# Mutating a nanobody against a hemerythrin family protein

The target is a hemerythrin family protein from Desulfuromonadia.

Target sequence: MAIGWRDDLLTGVVEVDDQHKELFRRFGELLTACNQGKGGEEVLRLFNFLDDYVVKHFAAEERIMRQHGYPDYLEHKQQHQGFTRRLEELKRQFRDEGAGLSLVITTNHVMIEWLSRHIEKMDKEIAKYVK

Starting nanobody, numbered sequentially: AVQLQASGGGFVQPGGSLRLSCAASGFTFSRYSMGWFRQAPGKEREFVSYISTDGSITYYEDSVKGRFTISRDNSKNTVYLQMNSLRAEDTATYYCAAVGDEIDDDDEKIKLYWGQGTQVTVSS

Folding the sequences together gives this model.
Amino acid sequence: MAIGWRDDLLTGVVEVDDQHKELFRRFGELLTACNQGKGGEEVLRLFNFLDDYVVKHFAAEERIMRQHGYPDYLEHKQQHQGFTRRLEELKRQFRDEGAGLSLVITTNHVMIEWLSRHIEKMDKEIAKYVK
Amino acid sequence: AVQLQASGGGFVQPGGSLRLSCAASGFTFSRYSMGWFRQAPGKEREFVSYISTDGSITYYEDSVKGRFTISRDNSKNTVYLQMNSLRAEDTATYYCAAVGDEIDDDDEKIKLYWGQGTQVTVSS
């Protein structure tokens, strides 16, 4: 049904890894609601529930980067801003096409291609600077 | 013009197997994730399976897990669904879909395309 967490996405930073798992869980709830045909208000609530956690998660990563002197902080923050734009695109698709299967496949694409690769390429580099 | 053409459907007895194909054109296939969906008569279309752009990550709706296998060949611009141990409840029109990013100056746009369906009928 929904995308599952993969242990090969672990960064080794416990707070970050816990938050990545929660992100995937919240994406899973959104996908489940869409697949079950939940009404637009419930799907919007779950989308906002996910979006709120994205904000929390990015803030935590940025704090960790500052606390440990991560040299590519600005580039990493720009990647977070890019992901925020991708979430706005998903919200636009929800408004245009409704809470149906289009949102399911586009959300899976975002989870797999953007978020997973961001974790693999950028977030794992933070671990080198965390004791 | 974007085209997604699903084929390979047919009639099969319970327990049988079918392999669906979806040939793609009009976009850079290797930049697109692919999915299979199905719609039984009188029911809403439902998710079946998903495969990432390079094929390294797949996942399945619970009722087909272990019986269906999604795969792709980027050199042939084609995604496949191998369906084994078919059941009467698998009877549906099967659709492929493609989703990818198109990068426009500082803007990333998500594009979604739907294909034509192919009929699968599982009947004794």

Every binding outcome here is computed from the interface of a predicted structure, and nothing is measured.

## Candidate 1

Q: What does G100L+I110N, in the binder's CDR3, do to the starting design?

A: The pair is predicted to diminish binding greatly. In the parent, binder Gly100 grazes target His109 and binder Ile110 rests against target Thr106. The mutant cannot be placed reliably on the target. Added bulk at 100 or lost hydrophobic surface at 110 could be responsible. The starting design remains the parent.

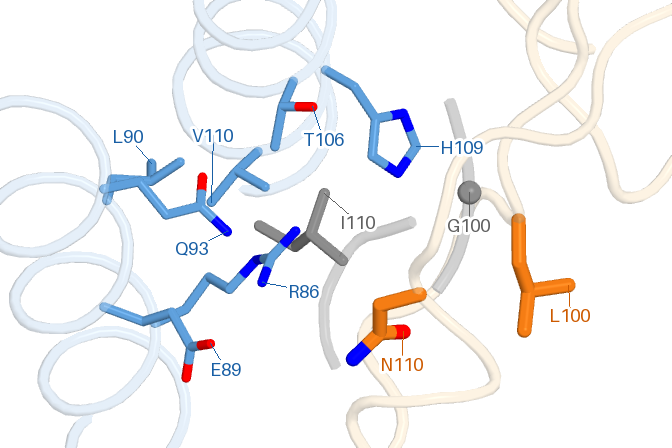
G100L+I110N near target Arg86, Thr106 and His109, with old side chains gray, new ones orange and target residues blue. Each close-up shows one of several predicted models, with close polar atoms joined by dashes; a bond that most other predictions lack is treated as absent in the text.

## Candidate 2

Q: How does I103D, which adds an acid to CDR3, fare?

A: It is predicted to boost binding and is carried forward in the new parent. Neither isoleucine nor aspartate touches the target consistently here, and binder Tyr50 loses its packing against target Asn108 and His109, so the contacts do not explain the gain. Aspartate may simply suit a loop position left facing water.

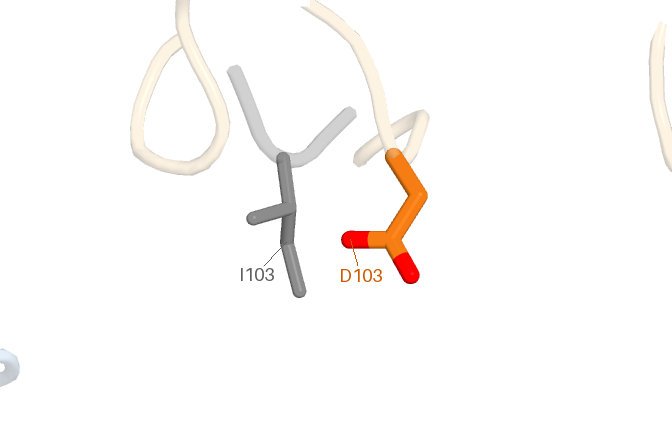
I103D, with the old binder overlaid on the new model and no target residue near enough to draw.

## Candidate 3

Q: What follows from T53R, which puts a long, basic side chain in CDR2?

A: Predicted binding diminishes sharply, and the parent stays. Binder Thr53 sits against target Glu113, hydrogen bonding to it through both backbone and side chain. With arginine, no dependable complex emerges. Although its charge complements glutamate, arginine is probably too long to reproduce this close fit.

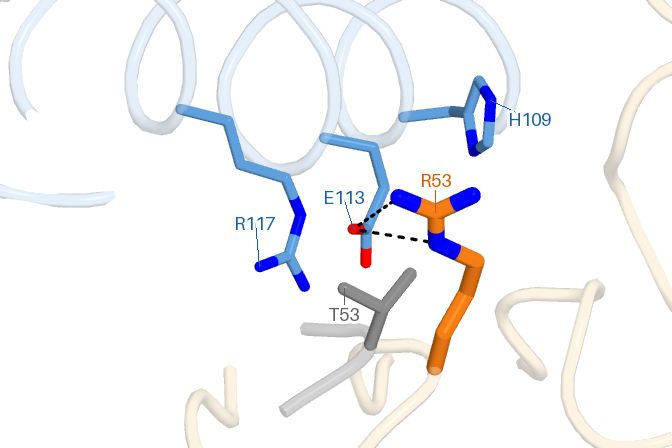
T53R beside target His109, Glu113 and Arg117.

## Candidate 4

Q: What is the effect of shortening a CDR3 acid with E102D?

A: Binding is predicted to stay about the same, and the mutation is not kept. Neither side chain makes a lasting target contact, which may be why the length matters little.

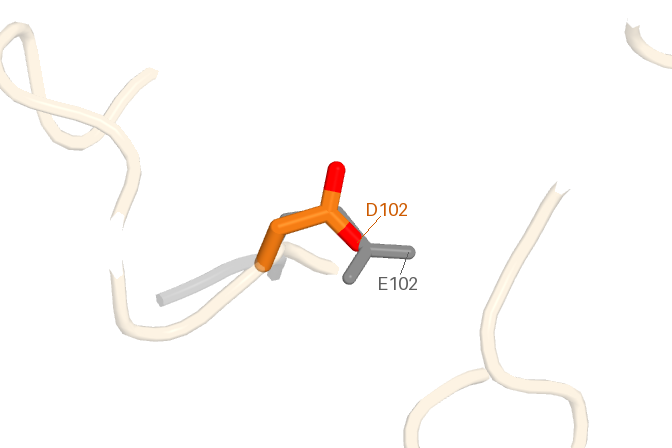
E102D, with the old binder superimposed on the new model and no target residue within drawing range.

## Candidate 5

Q: How does the more hydrophobic CDR3 of E108F+I110L compare with the parent?

A: It is predicted to diminish binding and is dropped. Binder Phe108 lies against target Arg86, as the glutamate does, while binder Leu110 retains target Thr106 and adds His109. Elsewhere, packing is both gained and lost, and binder Val99 loses its backbone hydrogen bond to target His109. That loss, or the removal of an acid beside an arginine, may outweigh the new contacts, but the two mutations cannot be separated.

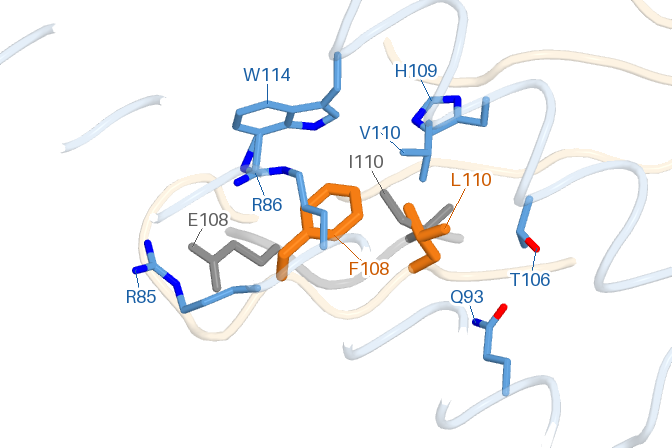
E108F+I110L with target residues including Arg85, Arg86, Thr106 and His109.

## Candidate 6

Q: What happens when V99Q brings an amide into CDR3?

A: The mutation is predicted to diminish binding severely, so valine stays. Binder Val99 nestles among target Ile105, Thr106 and His109, and its backbone hydrogen bonds to that histidine. The glutamine variant has no trustworthy docked arrangement. A longer, polar side chain probably fits poorly against this patch of helix.

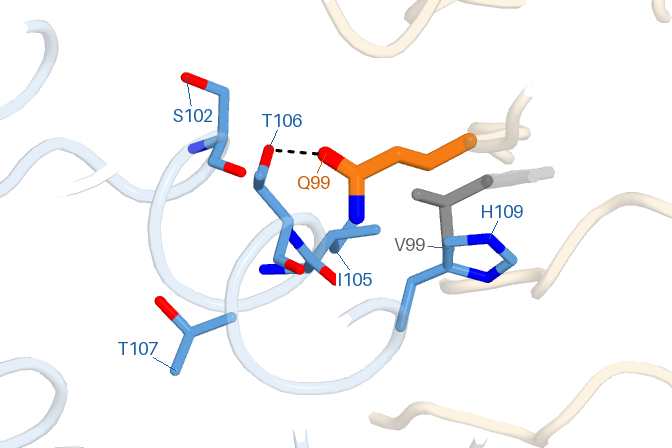
V99Q among target Ser102, Ile105, Thr106 and His109.

## Candidate 7

Q: Farther along CDR3, what does I110Q do?

A: Predicted binding is greatly diminished, leaving the parent in place. Binder Ile110 leans on target Thr106, whereas the mutant's position on the target is uncertain. This single mutation suggests that the site needs a nonpolar side chain, and that I110N could have contributed to the result of candidate 1.

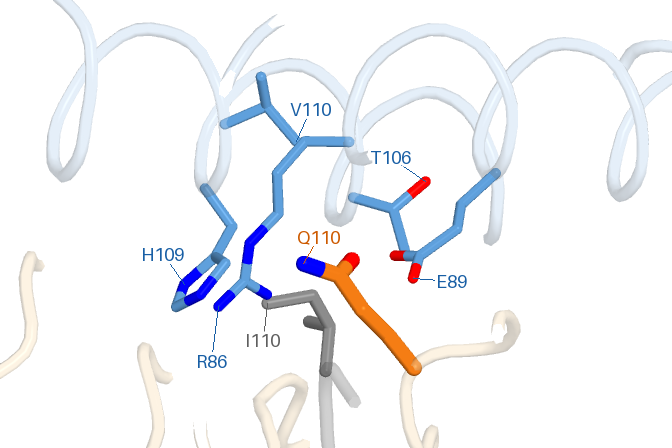
I110Q near target Arg86, Glu89, Thr106 and His109.

## Candidate 8

Q: T53L+G100F enlarges one residue in CDR2 and one in CDR3. What is the result?

A: Together they are predicted to diminish binding steeply, and neither is kept. No reliable complex is modelled. Leucine lacks the hydroxyl that binder Thr53 offers target Glu113, and phenylalanine puts a ring where binder Gly100 only brushes target His109. Crowding at either site is plausible, though neither mutation is tested alone.

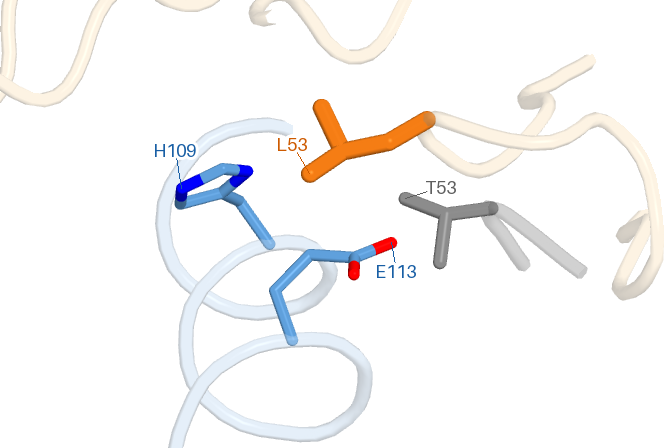
The T53L mutation beside target His109 and Glu113.

## Candidate 9

Q: How does L112F, an aliphatic-to-aromatic swap in CDR3, turn out?

A: It is predicted to diminish binding by a wide margin, so leucine is retained. Both binder side chains touch target Ser102 and Ile105. Elsewhere, binder Ser33 gains packing with target His109, but binder Tyr59 and Trp114 lose target Ile112 and Ile105, respectively. These modest changes do not fully explain so large a drop, although the ring may nudge the surfaces out of register.

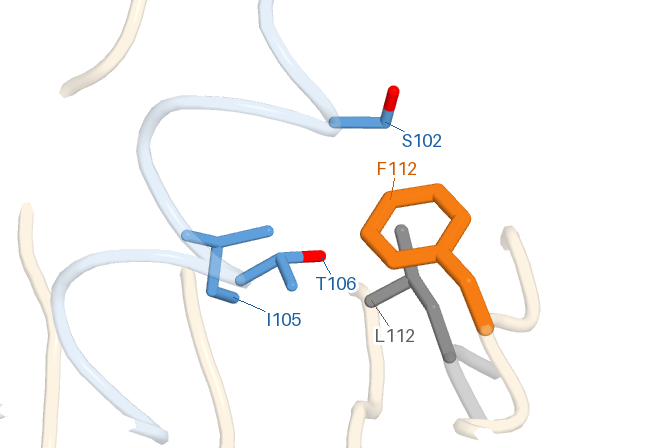
L112F alongside target Ser102, Ile105 and Thr106.

## Candidate 10

Q: What comes of lengthening a polar CDR2 residue with S56Q?

A: Predicted binding is essentially unchanged, and the parent stands. Neither residue engages the target steadily. The salt bridge from binder Asp101 to target Arg86 disappears in this model, suggesting that it is not indispensable.

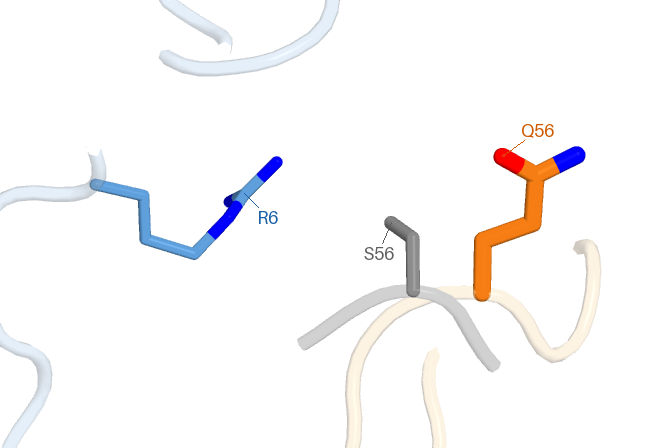
S56Q near target Arg6.

## Candidate 11

Q: S33T+T53S adds a methyl group in CDR1 and removes one in CDR2. What does the exchange do?

A: It is predicted to boost binding, and both mutations join I103D in the new parent. Binder Thr33 preserves the serine's hydrogen bonds to target His109 and Glu113. Binder Ser53 gives up packing against target Glu113 but keeps the hydrogen bonds to it, and also bonds to target Arg117.

Binder Tyr50 gains contact with target Ile3 and a hydrogen bond to target Asn108, while binder Phe37 and Ile57 lose some packing. Keeping both hydroxyls while redistributing bulk may allow a better polar network, but the credit belongs to the pair.

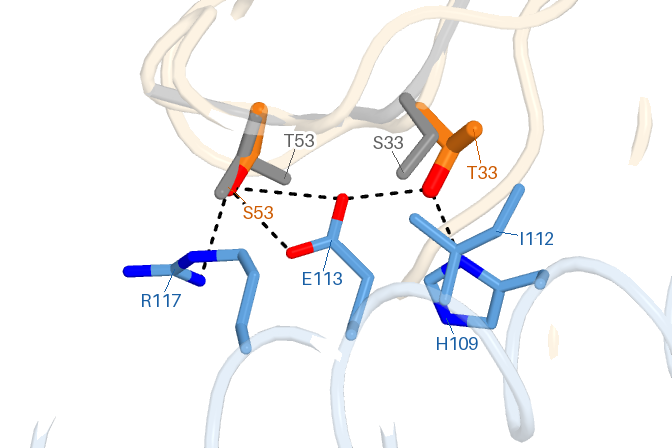
S33T+T53S near target His109, Ile112, Glu113 and Arg117, with the old binder overlaid on the new model.

## Candidate 12

Q: How does Y59Q+V99Q, with glutamines in CDR2 and CDR3, fare?

A: Binding is predicted to diminish drastically, and the pair is discarded. In the parent, binder Tyr59 lies against target Ile3, Arg6 and Ile112, and binder Val99 against target Ile105, Thr106 and His109. The mutant settles into no convincing complex. V99Q alone is very damaging in candidate 6, so this says little about Y59Q.

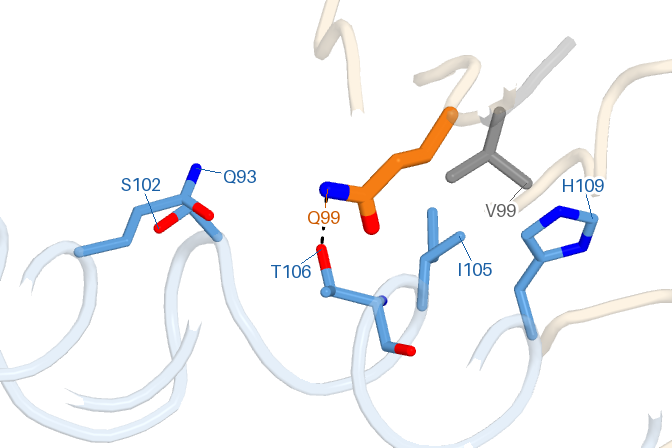
The V99Q mutation with target Ser102, Ile105, Thr106 and His109.

## Candidate 13

Q: What does S52W, which places an indole ring in CDR2, do?

A: A large fall in predicted binding follows, so serine stays. Binder Ser52 only skims target Ile112, Glu113 and Arg117, whereas tryptophan presses against target Ile112, Glu113 and Ser116. Binder Glu108 also gains a salt bridge to target Arg86. However, binder Thr33 loses its hydrogen bond to target His109, and binder Tyr50 loses its bond to target Asn108 and its contact with Ile3. The ring seems to make its contacts at its neighbors' expense.

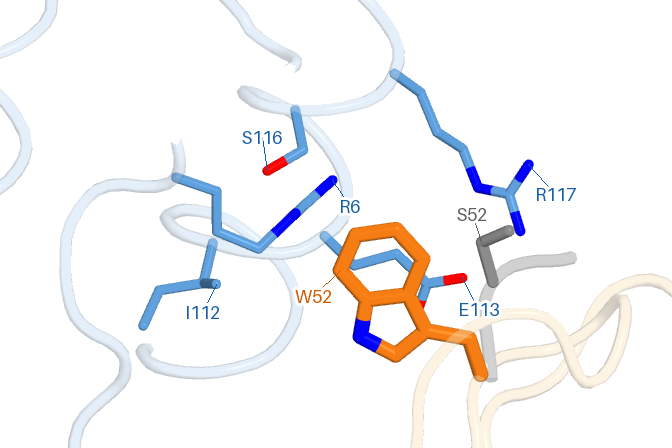
S52W with target Arg6, Ile112, Glu113, Ser116 and Arg117.

## Candidate 14

Q: What is the outcome of V99I+D101P in CDR3?

A: The combination is predicted to diminish binding and is not adopted. Binder Ile99 keeps all of valine's contacts. Binder Pro101 has no regular target partner, forfeiting the aspartate's salt bridge to target Arg86, and binder Ile110 loses touch with target Glu89. The contacts point toward proline as the cause, without proving it.

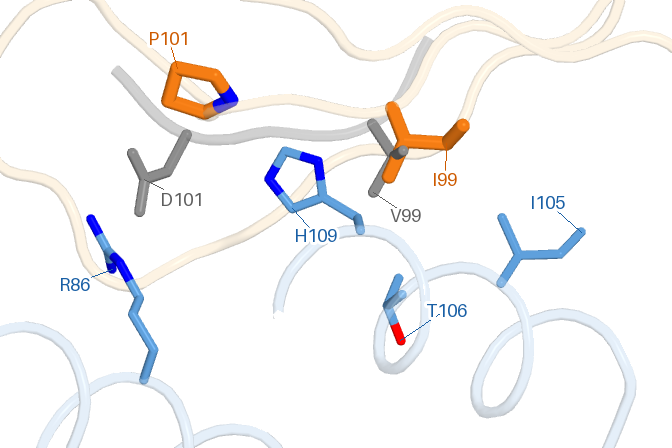
V99I+D101P near target Arg86, Ile105, Thr106 and His109.

## Candidate 15

Q: What does V99I do on its own?

A: Predicted binding holds about level, and the parent is retained. Like valine, binder Ile99 contacts target Ile105, Thr106 and His109 and makes the backbone hydrogen bond. This implicates D101P in candidate 14. Because candidate 10 loses the same salt bridge at no evident cost, proline's constraint on the loop may matter more than the missing charge.

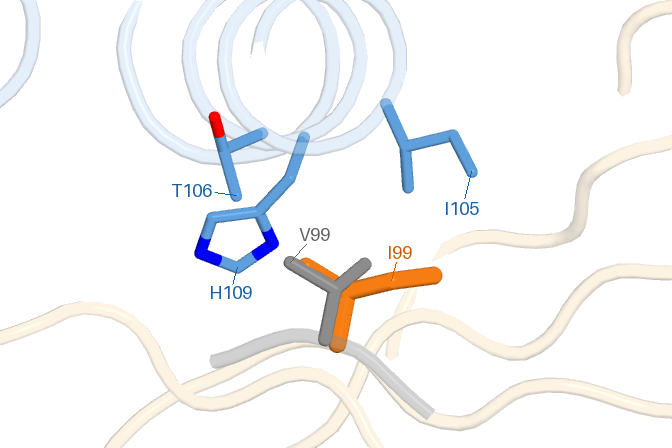
V99I against target Ile105, Thr106 and His109.

## What this target wants from a binder

The best design is candidate 11, carrying S33T+T53S+I103D. It is predicted to bind far better than the start, with moderate confidence in its modelled interface.

Final sequence: AVQLQASGGGFVQPGGSLRLSCAASGFTFSRYTMGWFRQAPGKEREFVSYISSDGSITYYEDSVKGRFTISRDNSKNTVYLQMNSLRAEDTATYYCAAVGDEDDDDDEKIKLYWGQGTQVTVSS

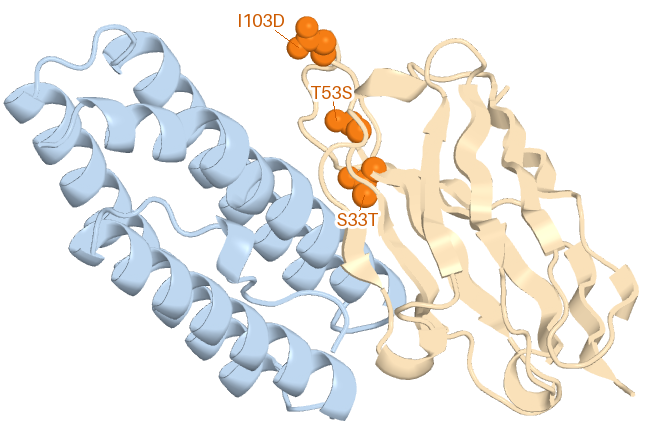
The final complex, with the target pale blue, the binder pale orange and side chains that differ from the start as orange spheres.

The predictions favor aliphatic CDR3 side chains against the target helix from Ser102 to His109: valine or isoleucine at binder position 99, isoleucine at 110 and leucine at 112. Binder framework residues Phe37 and Trp114 extend this patch, while binder Tyr50 and Tyr59 cover target Ile3 and Ile112.

Facing target His109, Glu113 and Arg117, they favor small hydroxyl residues, with binder Thr33 and Ser53 the best pairing tried. Binder Asp54, Asp101 and Glu108 meet basic target residues, and aspartate is preferred to isoleucine at binder position 103 despite having no steady contact.

In the binder, the predictions argue against glutamine at 99 or 110, tryptophan at 52, arginine at 53, phenylalanine at 112 and proline at 101. Bulk at Gly100 is also suspect, though it is tested only in combination.